# Mutating a minibinder against a hydrogenase maturation protease

The target was a hydrogenase maturation protease from candidate division MSBL1, or possibly one domain of it.

Target sequence: MKGIIGIGNPLKSDDGIGVALLREMEKREFPQQVQTFEVGIASMDLLHILEDLDKAILIDAVHFGGAPGDYCFFTPDNVDSLQESSSPHTADILDVLELSREMGGLPEEIIIMGIEPDDTSFGEGFSKNLEENFPELKKTLYEKIGVFFEF

Starting binder: MEERRIIRFFLADVMKFDEETMERILRQLDPDDVIEVFLDRETEDGRIRKTFRLTPFMFRKLAEYALSRANR

The predicted pose of the binder on its target:
Amino acid sequence: MKGIIGIGNPLKSDDGIGVALLREMEKREFPQQVQTFEVGIASMDLLHILEDLDKAILIDAVHFGGAPGDYCFFTPDNVDSLQESSSPHTADILDVLELSREMGGLPEEIIIMGIEPDDTSFGEGFSKNLEENFPELKKTLYEKIGVFFEF
Amino acid sequence: MEERRIIRFFLADVMKFDEETMERILRQLDPDDVIEVFLDRETEDGRIRKTFRLTPFMFRKLAEYALSRANR
């Protein structure tokens, strides 16, 4: 099973970017079925979702030391190479992934698309930097889905 | 000044608790508790040691997952 997981809170500005990108991918057609999941932050429900997937792409707002709107791809295995400026939000996701691995439920192939946020205060909508970069984020994610899922 | 209660488990023990034991533990949790779950495992590349700090809500979800895996 191949799944895309959008993580975050749409009511906290840029923290909703993972969910927004997921919803854009739901509008696209793929050669094979792709399951989609929206997950609120710090949710242990992710353990159950991951167990049923062979390949997973997670999409989340991540402070990795880039400029707002920047993105990176990383795995649970190479997350220790990230800058120590990672946010507590990122640490919560990584903890869930580590628990999933230790309990035997982590997908064989998993990758995280991290997007650097600018504003995560309460509110709907995205900061200017994320709005301006959103078309590139969509394109990059769509292309990554094709490559990572081997379409 | 009130201090938050800290309750500690090894992850390996959480994975082995039966349903009755787990329900008793979960019933005793207060909303302000901090649950620390220890991972301590020897691997070919060295020793892995990590502490997961969980709210009672997060721990309940972890416990539900642990019980579901025990039934596999």

All structures here were computed, and each change in binding reflects how a model judged that variant's interface, with nothing measured.

## The binder's C-terminus and sheet

Trial 1 changed the binder's last residue, R72→A, and was predicted to leave binding about the same. The arginine had rested against the target's E51 and formed a salt bridge with it, whereas alanine made no lasting contact. The binder's Y65 and R69 also engaged E51, which may have made a bridge from the chain's end dispensable. The starting design remained the running best.

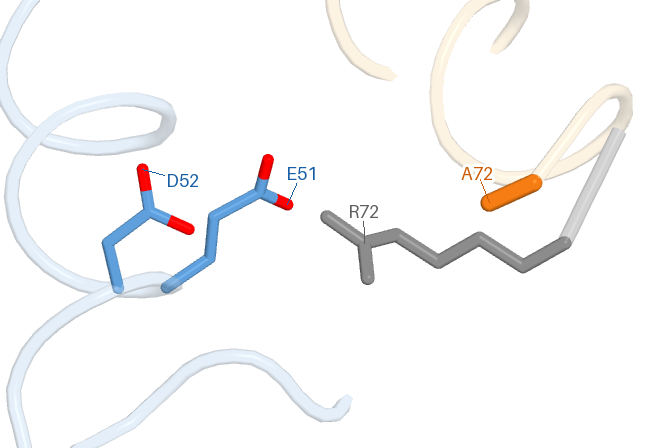
R72→A near the target's E51 and D52, with the old side chain in gray, the new one in orange and target residues in blue. Only one of the repeated predictions is pictured each time, with dashes for its possible hydrogen bonds; the text goes by what most predictions agree on, which may be fewer bonds.

Trial 2 made L39→S in the binder's strand 2, and the variant was expected to be a much weaker binder. Leucine had lain against the target's E102. With serine, the model could not place the binder reliably, so the new contacts were unknown. Glutamate has a nonpolar stretch below its charged tip, and a small polar serine would probably cover this poorly.

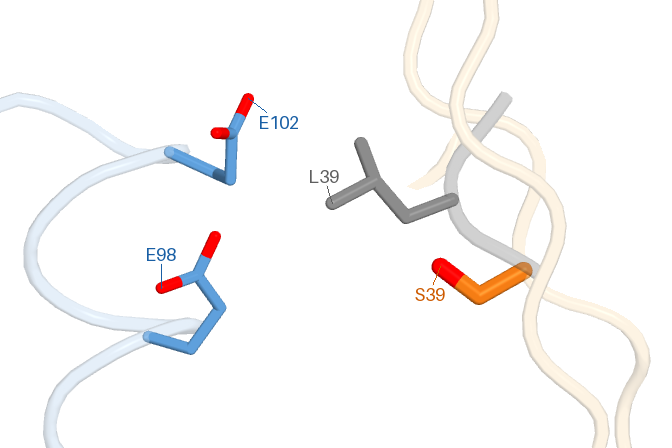
L39→S with the target's E98 and E102, the variant laid onto the earlier design's pose.

In trial 3, K50→M in strand 3 was predicted to impair binding. The lysine had formed a salt bridge with the target's D95 and leaned on E98, while the variant had no dependable docking position. Methionine is about as long as lysine but uncharged, so the positive charge may have mattered beside these acidic residues.

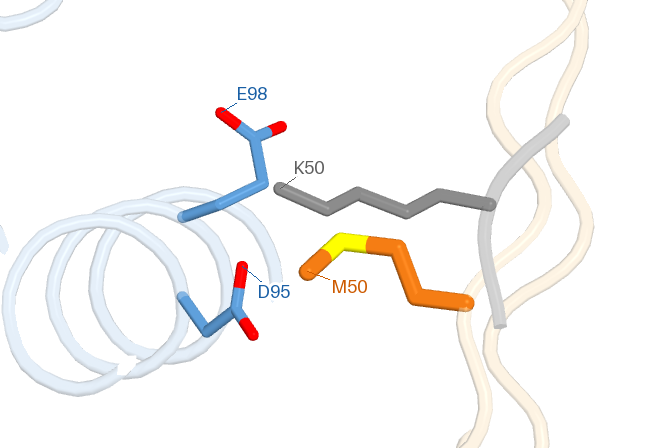
K50→M with the target's D95 and E98.

Trial 4, F52→H on the same strand, was expected to hurt. The phenyl ring had sat against the target's D95, E98 and L99, and with histidine the arrangement of the complex became uncertain. Histidine is also aromatic, but smaller and more polar, which suggested that a ring alone was not enough beside L99.

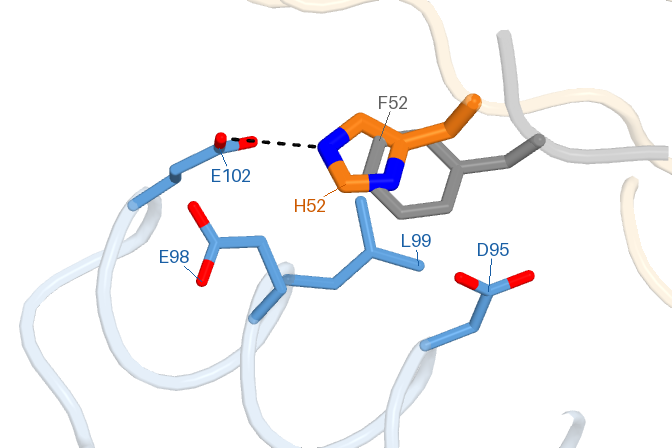
F52→H with the target's D95, E98, L99 and E102.

Trial 5 paired F38→I in strand 2 with T51→V in strand 3, and was predicted to improve binding. Neither position held a consistent contact with the target before or after, so the contacts did not explain the gain. Isoleucine and valine both suit β-strands and might have steadied the sheet bearing L39 and F52, though neither mutation was tried alone. Both were carried into the new running best.

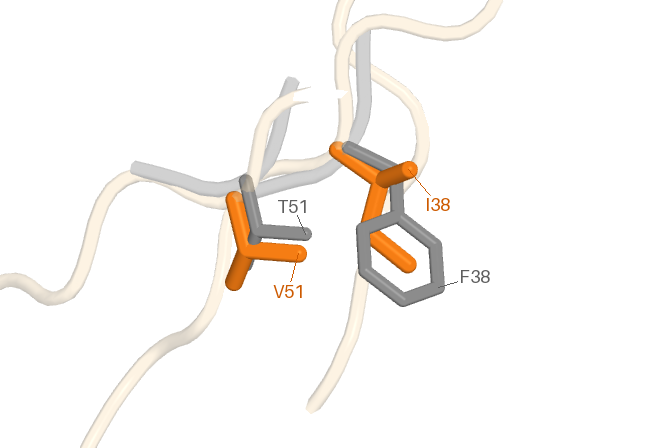
F38→I and T51→V, with no target residue close enough to be drawn.

Trial 6 combined F52→Q with E64→A in helix 3, giving what was expected to be a weaker binder than the running best. Glutamine still touched the target's D95 and L99 and hydrogen-bonded to the D95 backbone, but lost the ring's contact with E98. The binder's R41 gained a salt bridge to E98 and packing against E102. Position 64 stayed clear of the target with either side chain. The new polar contacts apparently did not make up for the phenyl ring, although a cost from E64→A could not be excluded.

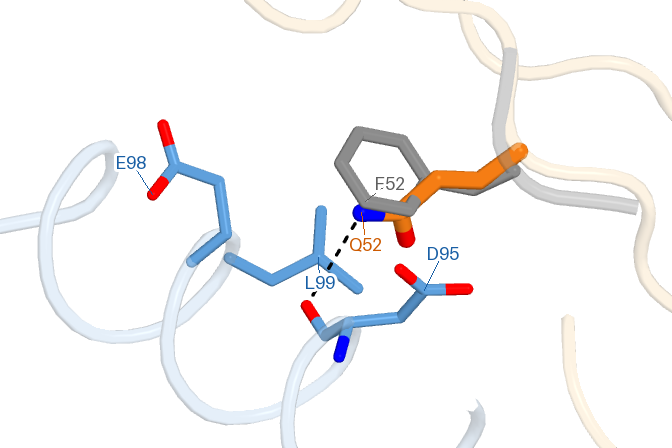
F52→Q with the target's D95, E98 and L99.

Trial 7 put K50→M together with L62→F in helix 3, and the pair was predicted to impair binding severely. In the running best, K50 had no persistent target contact, while L62 lay against the target's M103. The variant could not be docked with confidence. A rigid phenyl ring might have crowded M103, but K50→M had already been unfavorable alone in the starting design, so the loss could not be assigned to L62→F.

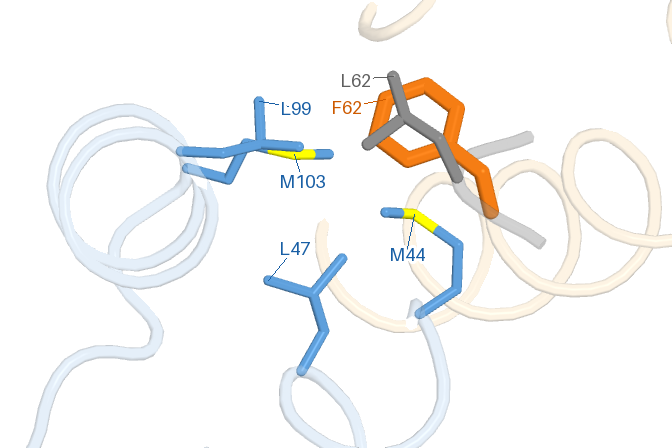
L62→F with the target's M44, L47, L99 and M103.

The two mutations of trial 8, K50→N and F52→K, were expected to hurt. Asparagine hydrogen-bonded to the target's E98, where K50 had made no stable contact. The lysine at 52 lay along D95 and E98 and formed salt bridges with both, but it no longer touched L99, which the binder's L39 now reached. Pairing charges on an exposed surface often gains little because water competes for them, and here it may have been a poor trade for the ring's nonpolar cover. The running best stayed as it was.

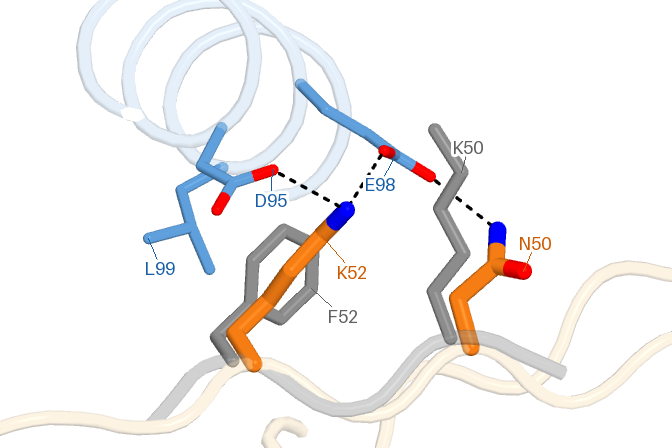
F52→K and K50→N with the target's D95, E98 and L99.

## Helix 3 and its neighbors on the sheet

Trial 9 introduced S68→W in the binder's helix 3 and was expected to help. Serine had only grazed the target's H48, whereas tryptophan lay against both H48 and E51. Next to it, the binder's R69 gained packing against E51 and lost its packing against M103. The broad indole ring probably covered surface that serine was too short to reach. W68 joined I38 and V51 in the running best.

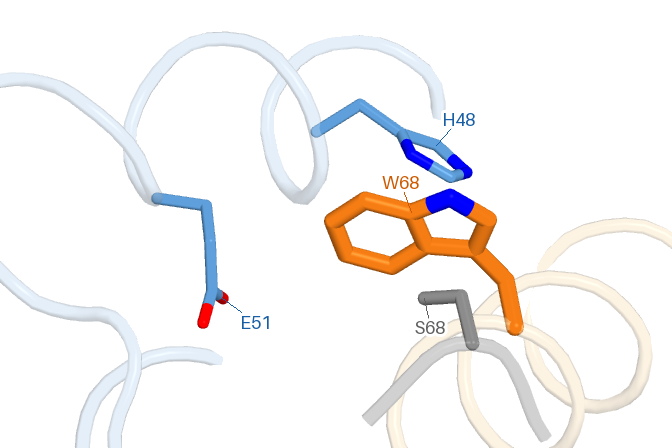
S68→W with the target's H48 and E51.

With F52→R in trial 10, binding was predicted to fall sharply. Arginine kept contact with the target's D95 and L99 and formed salt bridges with D95 and E98. However, the binder's K50 lost its bridge to D95, which was present in this running best, so the two positive side chains may have competed. Histidine, glutamine, lysine and arginine had now all appeared at 52 in less favorable designs. The simplest reading was that this site preferred a hydrophobic ring despite its acidic surroundings.

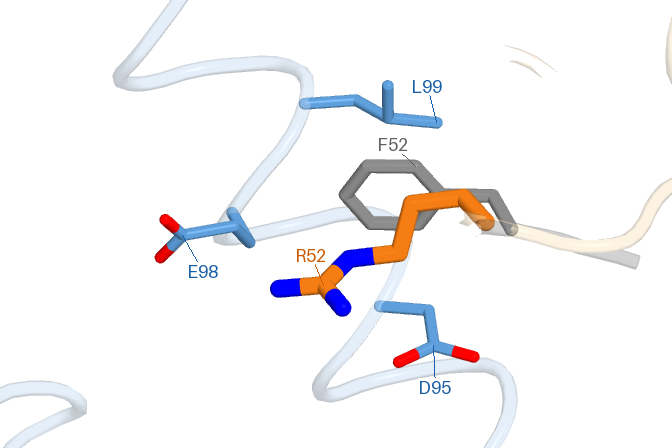
F52→R with the target's D95, E98 and L99.

Trial 11 tested R69→Y in helix 3, which was expected to make a far weaker binder. Arginine had rested against the target's E51 and G104, formed a salt bridge with E51, and hydrogen-bonded to the backbone of M103 and G104. Tyrosine kept the E51 packing and the bond to M103, but lost the salt bridge and all contact with G104. Arginine's charged tip can donate several hydrogen bonds at once, which a single hydroxyl probably could not replace.

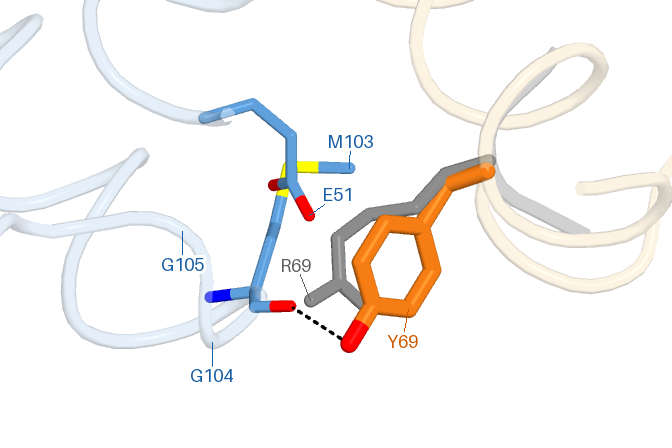
R69→Y with the target's E51, M103, G104 and G105.

In trial 12, M58→Y and L62→Q, both in helix 3, were predicted to hurt badly. M58 had touched the target's M44, and L62 its M103. No trustworthy bound arrangement emerged for the variant. Methionines generally suit nonpolar partners, so either the glutamine's amide or the bulkier, stiffer tyrosine could have been responsible.

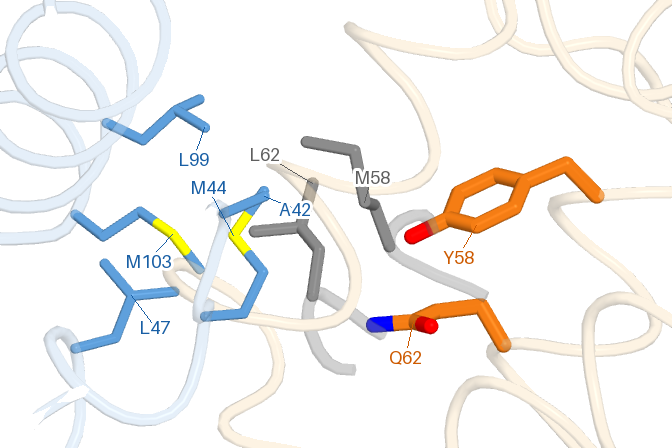
L62→Q and M58→Y with the target's A42, M44, L47, L99 and M103, the variant laid onto the earlier design's pose.

Trial 13 joined L39→Y on the sheet with Y65→G in helix 3, and a large loss of binding was predicted. L39 had lain against the target's E102, while Y65 had covered L47, H48 and M103 and hydrogen-bonded to E51. The variant's position on the target was unresolved. Glycine removes the whole side chain and tends to loosen helices, making Y65→G a plausible cause, but tyrosine might also have fitted poorly at 39.

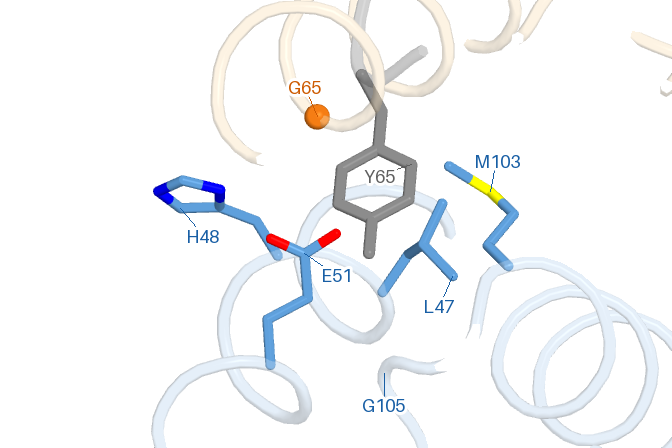
Y65→G with the target's L47, H48, E51, M103 and G105.

## The target's methionines and the binder's outlying positions

Trial 14 made M15→Q in helix 1 and L54→M in strand 3, and the result was expected to be a stronger binder. Each position kept its partner, with Q15 against the target's M103 and M54 against its M44. Elsewhere, the binder's K50 gained a salt bridge to E98, and R69 regained its packing against M103. Glutamine is close to methionine in length, and a flexible methionine at 54 may have allowed a slightly closer fit. The separate contributions were unknown, and both mutations entered the running best.

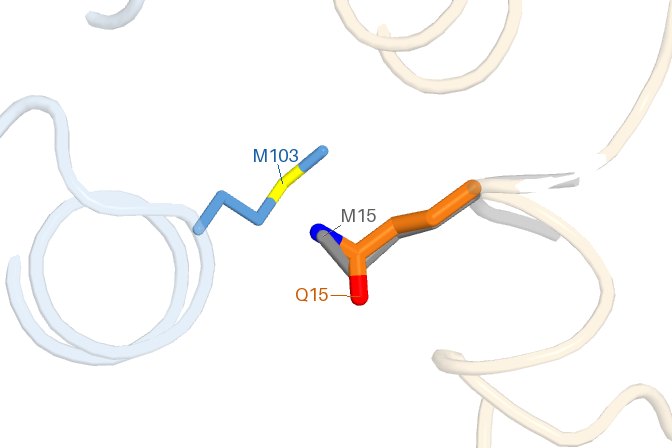
M15→Q with the target's M103.

Trial 15, D30→F in a binder loop with R49→V in strand 3, was predicted to impair binding greatly. Neither original residue had a regular target contact, and the model found no convincing placement for the variant, so contacts offered no explanation. Replacing charged residues with hydrophobic ones may have disturbed the binder's own fold.

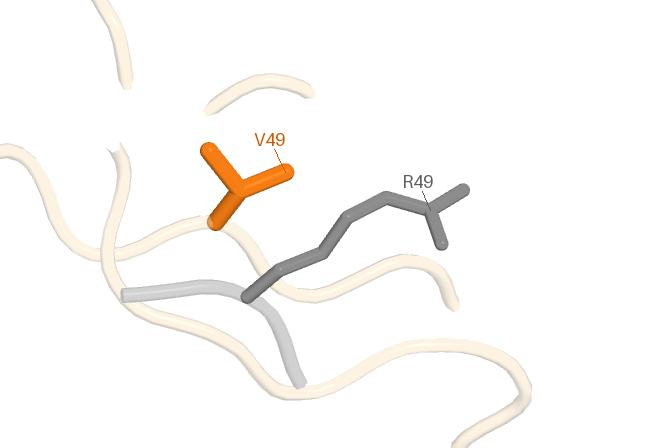
R49→V, with the variant laid onto the earlier design's pose and no target residue close enough to be drawn.

Trial 16 combined M58→Y with W68→R and was expected to hurt considerably. Tyrosine kept the contact with the target's M44 and also reached A42. Arginine hydrogen-bonded to H48 but gave up the tryptophan's packing against H48 and E51. The binder's Y65 also lost its hydrogen bond to E51, and R69 its packing there. Losing the indole seemed a likely cause given trial 9, although both variants carrying Y58 had fared much worse, leaving that mutation in doubt too.

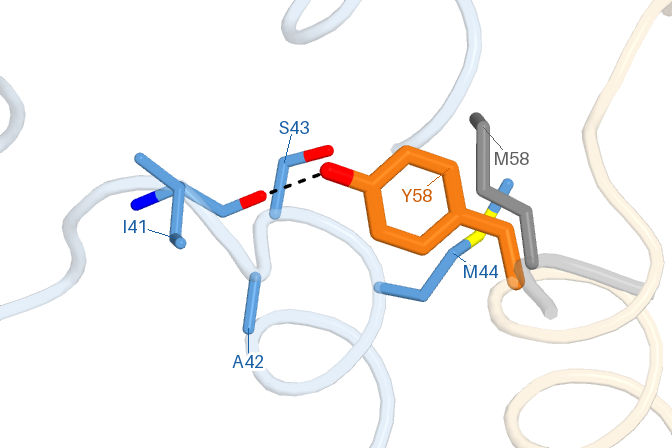
M58→Y with the target's I41, A42, S43 and M44.

For trial 17, P56→A in helix 3, essentially no change in binding was predicted. Neither proline nor alanine stayed in contact with the target, and the helix apparently tolerated either. The running best kept its proline.

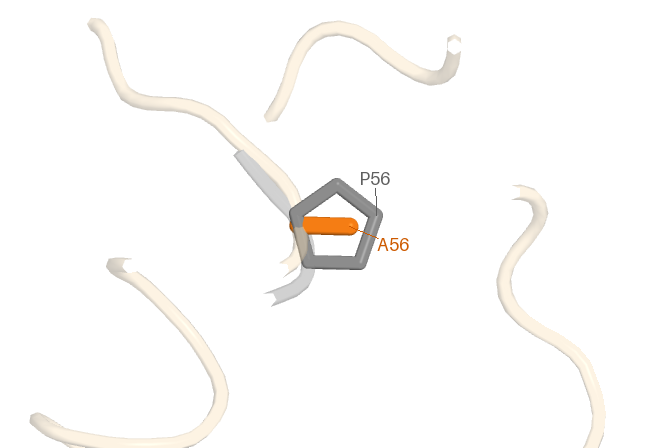
P56→A, with no target residue close enough to be drawn.

## The interface as a whole

The best design overall came from trial 14 and carried M15→Q, F38→I, T51→V, L54→M and S68→W. It was expected to be a much stronger binder than the starting design, and its interface was modelled with confidence.

Final binder: MEERRIIRFFLADVQKFDEETMERILRQLDPDDVIEVILDRETEDGRIRKVFRMTPFMFRKLAEYALWRANR

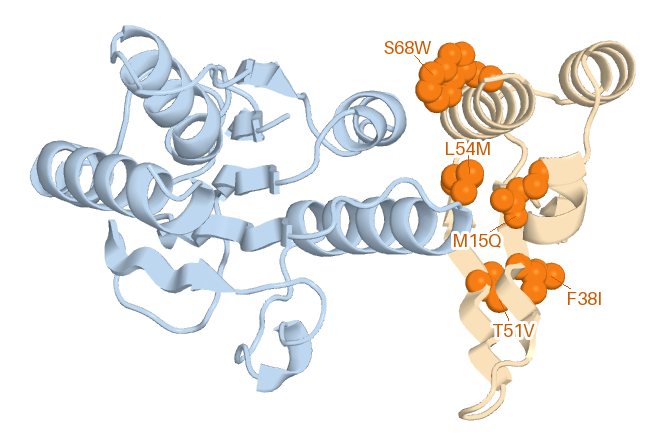
The whole final complex, with the target in pale blue, the binder in pale orange and the side chains that differ from the start as orange spheres.

The predictions favored largely nonpolar cover for the target's M44, L47, L99 and M103. The binder's M54 and M58 met M44, L11 met L99 and M103, and L62 met M103, beside which a glutamine at 15 was acceptable. On the sheet, they favored phenylalanine at 52 against the target's D95, E98 and L99, and leucine at 39 against E102. Around the target's H48 and E51 they favored large aromatics, with direct support for W68 and less direct support for Y65.

Positive charge was favored at particular sites, with the binder's K50 facing D95 and E98, and R69 linking E51 to the backbone of M103 and G104. R41 and K61 also formed salt bridges, to the target's E102 and D45, but were never mutated, and R72 appeared optional. The predictions argued against polar or charged replacements for F52, even ones that added salt bridges, and against serine at 39, methionine at 50 or tyrosine at 69. Positions away from the target also called for care, since the modelled binding favored I38 with V51 but strongly disfavored F30 with V49.